# Reshaping a nanobody against a DUF3168 protein

The target was the DUF3168 domain-containing protein from Lysinibacillus halotolerans.

Target sequence: MNDKTKAYMMKVKKELVEALEKTFPNLPIYEDEVPDDETQKYDHNPYHLLVYSMGDFTKGENTSNSLTQSITIIYYSENRDDFDETIIDILGVAVNVKSITFSDCTKARARHADTNRFVDIANIELNRVVKLEYQI

Starting nanobody: QVQLVESGGALVQPGGSLRLSCAASGFIIDIFNRRWYRQAPGKEREWVAGMNDGGSSKSYEDSVKGRFTISRDDARNTVYLQMNSLKPEDTAVYYCNVKFLRTYWGQGTQVTVSS

Computed backbone of the complex, before any changes:
């Protein structure tokens, strides 16, 4: 049931992740979150990583047979001078995948209370269209 | 690492007010998604209020709009939930969370609204 929709959903996700891995071969990429036992490596190494998530579904505007699914990519960067340039590269990779579009990018900065460590954070929101095999 | 501690829960009468605090230690995040959730007995944890973009965007669950206000004090690395006009249906354990590499939760603070 819904085999074409499911296959397409997996294909687009795989294409996105593989494209990011190919473009950024030395940049760790995690789904949903960094595993608890891996967070410690950043105690002694600069933050430089991606975390992506397949997000919520919403009904497509003026449609009865599609959903919009959000996709979030969070980019963490410490002590680098290429933060904005890397965001642009991530965006270029992501929107080159069929059916993925840009929604929004917001920035944050994390500061450790007791040290002089700052981590730049980009929250990149994307959308993709999921065509259904039925009406909603 | 981020550690979160909620406080301010108490027993209050209907119509009363409480202010909950969510204090964070470790990284201080100046633009982020901090969210309040609550869990009533026998129910699933549900979203209550959220703040993003350094506090410029605030959102609330429909049943608390106009009664609850989320705010922040960056100097104390603390987010607040001001709860006014409390009702018995607001009785729950209240939790906060923050995302930095992964989602961190506090232990929760009990709010009880009862005559």

Nothing here was measured; every structure and outcome was predicted.

## The CDR1 backbone and the CDR3 hydrophobic pair

The starting nanobody, numbered sequentially, was the template for step 1: F27Y, I28H, I31T and F100P. Its F27 and F100 shared the target's Y47, A110 and V119, with F100 also reaching Y76 and I121. Binder I28 made a backbone hydrogen bond with target R111, and I31 touched target A108. The variant ranked far lower and could not be placed reliably. Proline removes both a ring and a backbone NH, making F100P a plausible culprit, though not an isolated one.

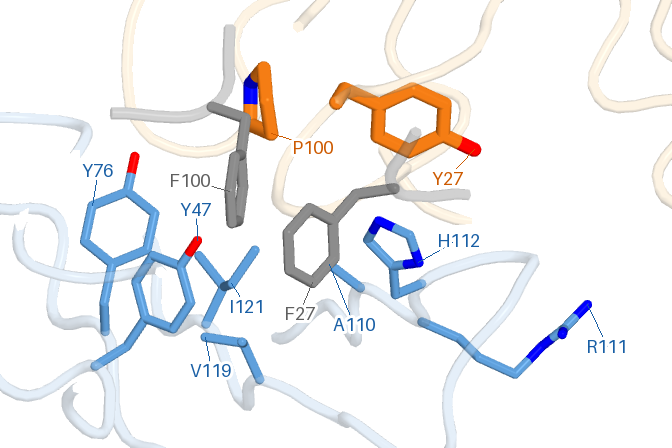
F27Y and F100P overlaid on the template's pose near target Y47, Y76 and H112, with old side chains gray, new ones orange and target residues blue. The close-ups each come from a single predicted structure, whose polar contacts are dashed; a bond that most other predictions lack is treated as absent in the text.

Step 2 combined I28Y, I29L, D53N and L101F. Binder I29 and D53 only grazed the target, whereas L101 nestled among its V34, T39, Y47, L49 and Y76. Binding was predicted to weaken sharply, and no dependable pose emerged. A rigid ring may have fitted poorly in leucine's pocket.

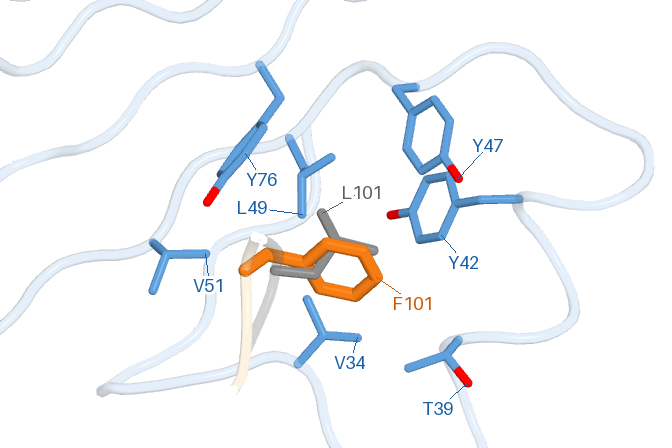
L101F among target V34, Y47, L49 and Y76.

In step 3, I28N and F100N altered the partners of target R111 and Y76, while Y104M replaced a residue brushing target T39. By the model, this variant was far less likely to bind. Its placement was uncertain, but a small polar asparagine probably covered the hydrophobic patch poorly at position 100.

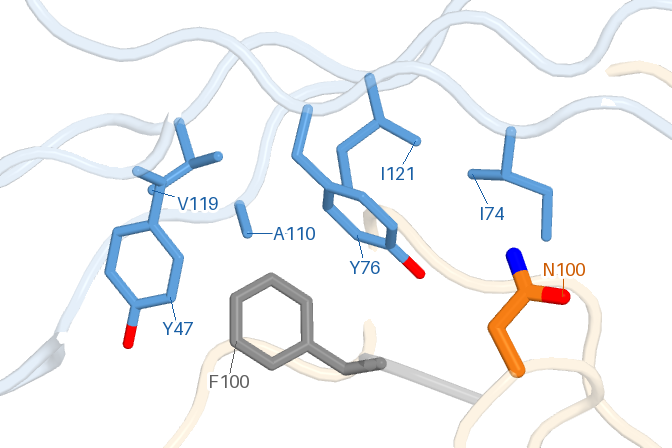
F100N overlaid on the template's pose near target Y47, Y76 and I121.

Step 4 introduced G26F, F27Y, D30L and D53E. Binder G26 and D30 had paired backbone to backbone with target A113 and R109. The design ranked lower. Both positions lost those hydrogen bonds, Y27 lay against target H112 and A113, and L30 met target A108; F26 and E53 found no lasting partner. Disturbed CDR1 pairing may have outweighed contacts gained elsewhere.

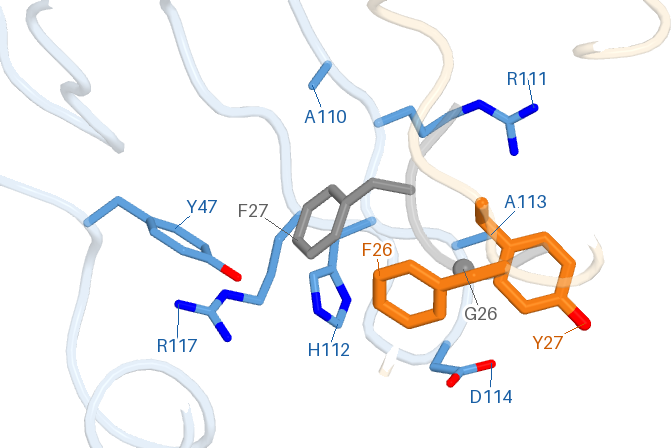
F27Y and G26F near target R111, H112 and A113.

Step 5 tried I28L, F100L, R102Y and Y104N. Beside the hydrophobic pair, binder R102 had formed a salt bridge with target E33 and a hydrogen bond to the target's V34 backbone. These substitutions were predicted to weaken binding greatly, leaving no trustworthy pose. Losing a positive charge beside acidic residues could have mattered, as could losing the broad face of F100.

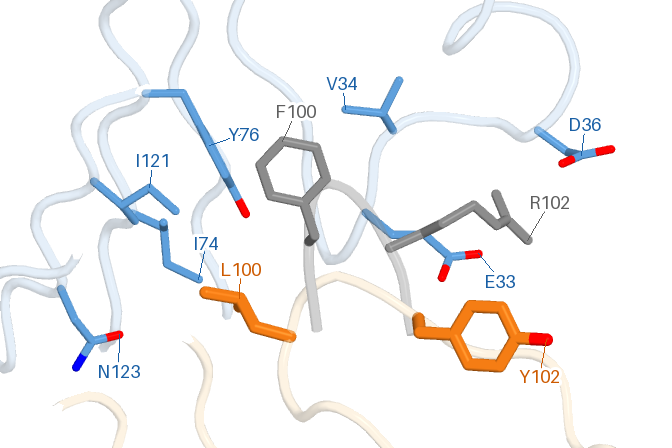
F100L and R102Y overlaid on the template's pose near target E33, D36 and Y76.

Step 6 changed the stretch paired with target R109 and R111 through I28Y, I29L and D30I, adding S56G at a position without steady contact. It ranked far lower. Binder Y28 and L29 leaned on target H112, I30 made only glancing contact, and positions 28 and 30 lost their backbone bonds. Side-chain packing apparently could not replace that pairing.

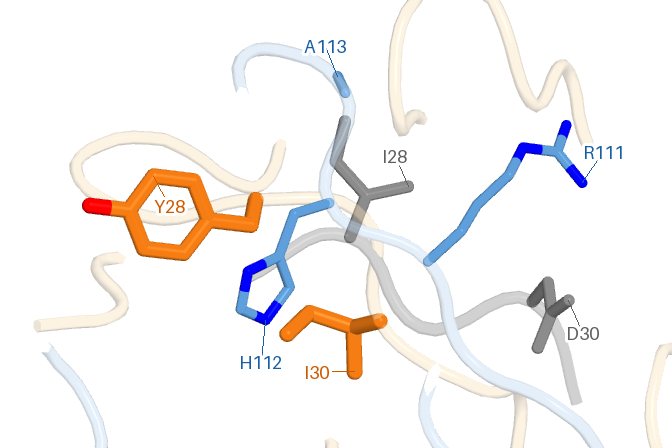
I28Y and D30I near target R111, H112 and A113, with the old binder overlaid on the new pose.

Step 7 joined G26M and I29L with F100W and L101W, enlarging both CDR3 residues that rested on target Y47 and Y76. The model made binding far less likely and left the pose unresolved. Two tryptophans may have overcrowded the site.

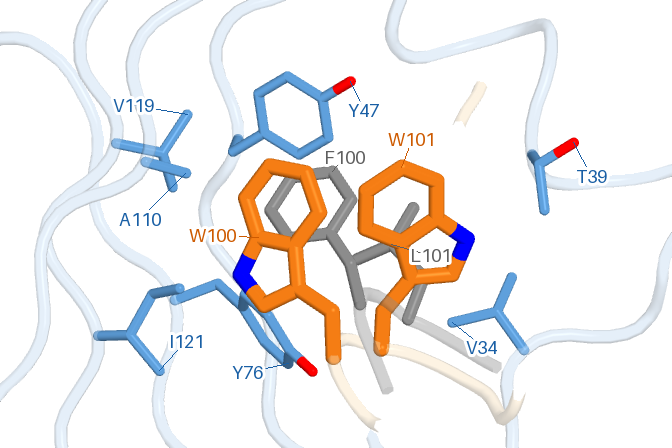
L101W and F100W overlaid on the template's pose near target V34, Y47 and Y76.

Step 8 brought G26L, D53V and L101I, at positions facing target A113, T106 and the pocket around L49. The ranking was essentially unchanged, and the template was kept. Binder I101 still filled the pocket and bonded to the target's V34 backbone, suggesting that a leucine-sized aliphatic group sufficed. The pose shifted: L26 met target A110 and H112, while binder S25, F27 and I29 took over the backbone pairing.

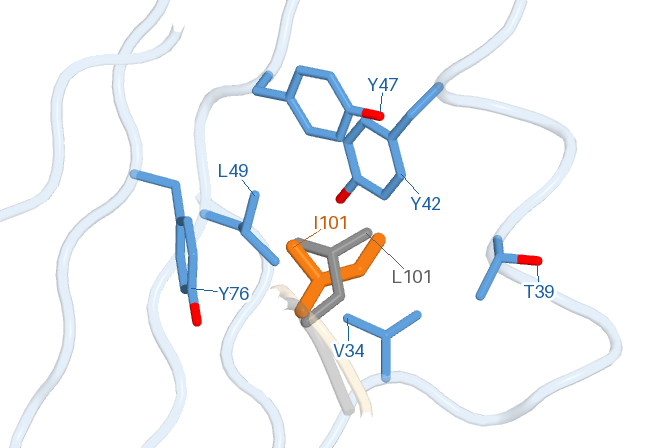
L101I among target V34, Y42, Y47, L49 and Y76.

Step 9 combined I29K and I31L, near target A108 to A110, with L101F in the pocket. Binding was predicted to be much weaker. No reliable contacts were available to explain this, although it again suggested that position 101 tolerated aromatic bulk poorly.

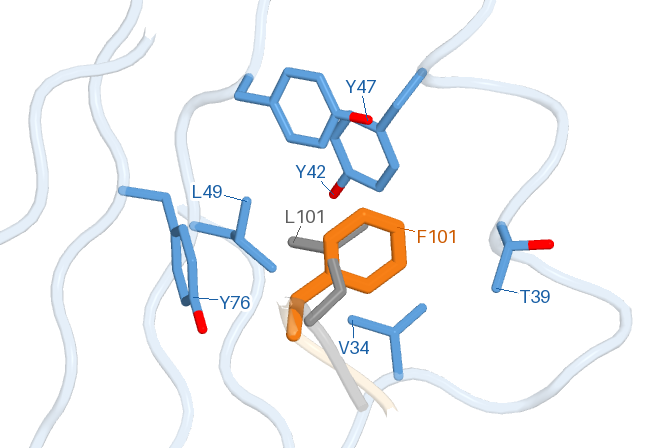
L101F beside target T39, Y42, L49 and Y76.

## Side chains facing the target's strands

Step 10 made I31G, F32V and K99F. Binder I31 had rested on target A108, F32 lacked a steady partner, and K99 skimmed target I74. The variant ranked higher and became the template. F99 now pressed against target I74, a nonpolar surface that probably suited a ring better than a charged lysine. G31 lost contact, V32 grazed target A108, and binder Q1 gained hydrogen bonds, so no single substitution could take the credit.

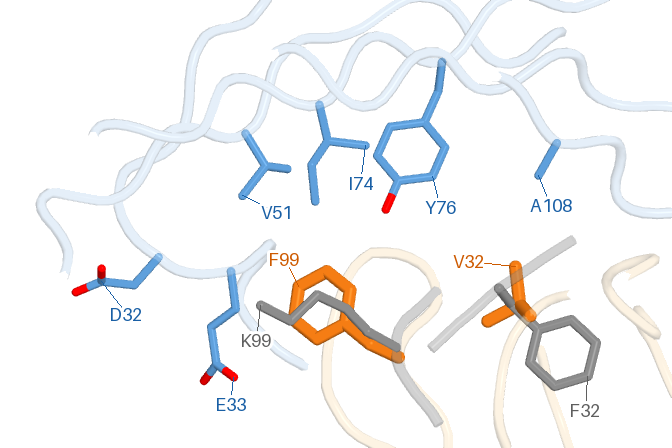
K99F and F32V near target V51, I74 and A108.

Step 11 applied I29L, D30Y, F99L and R102M. The outgoing residues touched target A110, R109, I74 and the acidic pair E33 and D36, respectively. The result ranked far below the new template, with no credible pose. Methionine cannot form arginine's salt bridges, which may explain part of the loss.

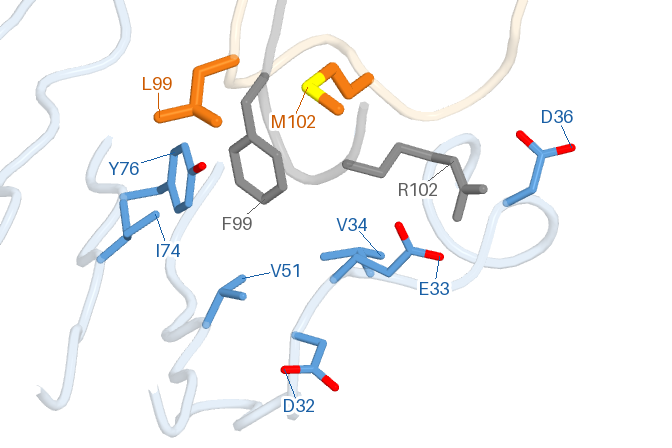
R102M and F99L overlaid on the template's pose near target E33, D36 and I74.

Step 12 introduced I28E, I29L, D30I and D53T. Binder I28 and D30 had held target R111 and R109 through the backbone, I29 touched target A110, and D53 had no stable contact. The substitutions were predicted to strengthen binding and were carried forward. Both backbone bonds survived, while E28 added a salt bridge to target R111, I30 lay along target R109, and T53 reached target T106, K107 and N123. L29 made little contact. Since I29L and D30I also appeared in step 6, the gain probably depended on the accompanying substitutions or the changed template.

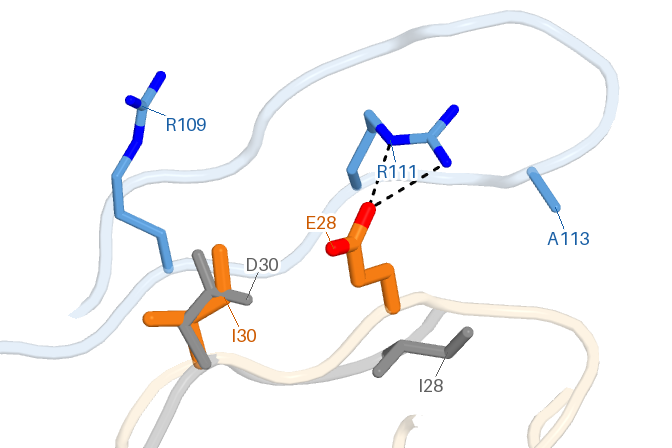
I28E and D30I beside target R109, R111 and A113.

## The surfaces around target H112 and T106

Step 13 tested F27L, N33G, S56G and T103S. Binder F27 had covered target A110, R111 and H112; T103 brushed target E33, and the other two had no steady partners. By the model, this design was more likely to bind, and it became the template. L27 retained only target H112 and the others gained nothing, so these contacts did not explain the improvement.

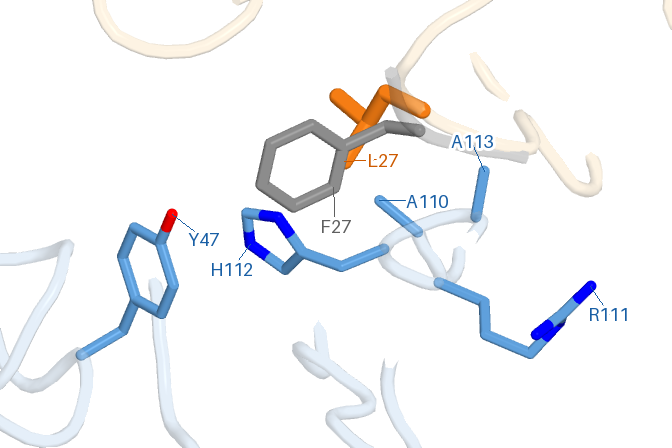
F27L near target A110, R111 and H112.

Step 14 comprised G26I, L29F and T53S. Binder G26 paired with target A113, L29 grazed target A110, and T53 sat against target T106 to A108 and N123. Predicted binding hardly changed, so the template stayed. I26 kept the backbone bond, F29 settled on target A110, and S53 hydrogen-bonded to target T106 and N123 with less packing. Gains and losses may have cancelled.

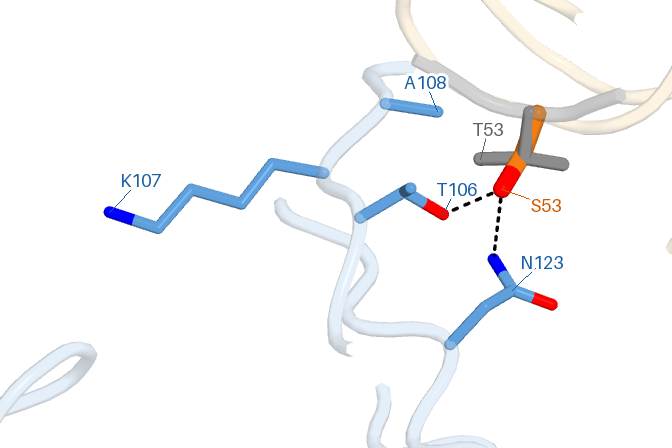
T53S beside target T106, K107, A108 and N123.

Step 15 made L27F, E28T and V32I, replacing residues that touched target H112, R111 and A108, respectively. It ranked lower, although F27 regained target A110 and R111 and I32 reached target I121. T28 offered target R111 a hydrogen bond in place of a salt bridge, and binder R102 lost its bridge to target D36. The extra packing seemingly failed to repay the lost charge pairing.

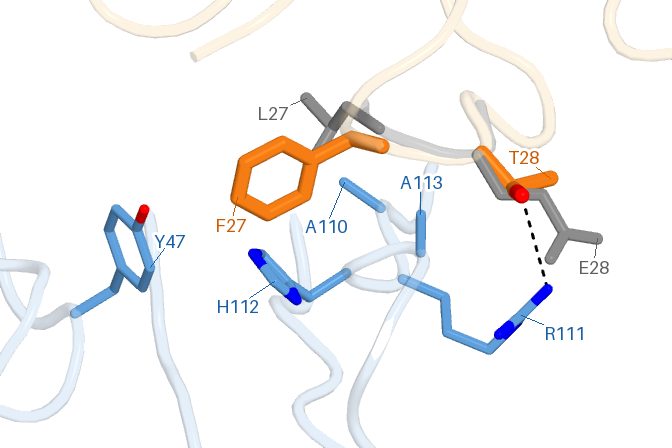
L27F and E28T near target A110, R111 and H112.

## The interface as a whole

The best design came from step 13. It carried the substitutions of steps 10, 12 and 13, ranked far higher than the start, and had a confidently predicted interface.

Final nanobody: QVQLVESGGALVQPGGSLRLSCAASGLELIGVGRRWYRQAPGKEREWVAGMNTGGGSKSYEDSVKGRFTISRDDARNTVYLQMNSLKPEDTAVYYCNVFFLRSYWGQGTQVTVSS

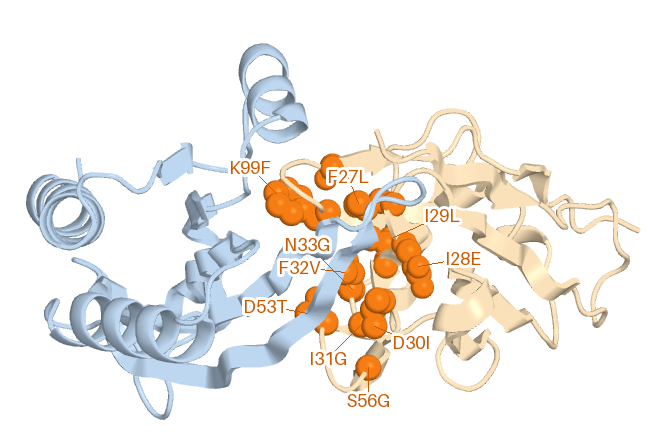
The final complex, with the target pale blue, the binder pale orange and side chains that differ from the start as orange spheres.

The predictions favored a CDR1 whose backbone paired with target A113, R111 and R109, in the best design through positions 26, 28 and 30. In CDR3 they favored phenylalanine at 100, leucine or isoleucine at 101, and arginine at 102 beside the target's E33 and D36. Improvements came in groups, which included an acidic residue at 28 facing target R111, aliphatic side chains at 27, 30 and 32, threonine at 53, and phenylalanine at 99 against target I74.

With the caution that no substitution was tested alone, the predictions argued against replacing F100, placing an aromatic ring at 101, removing the charge at 102, or trading CDR1's backbone bonds and salt bridge for extra packing.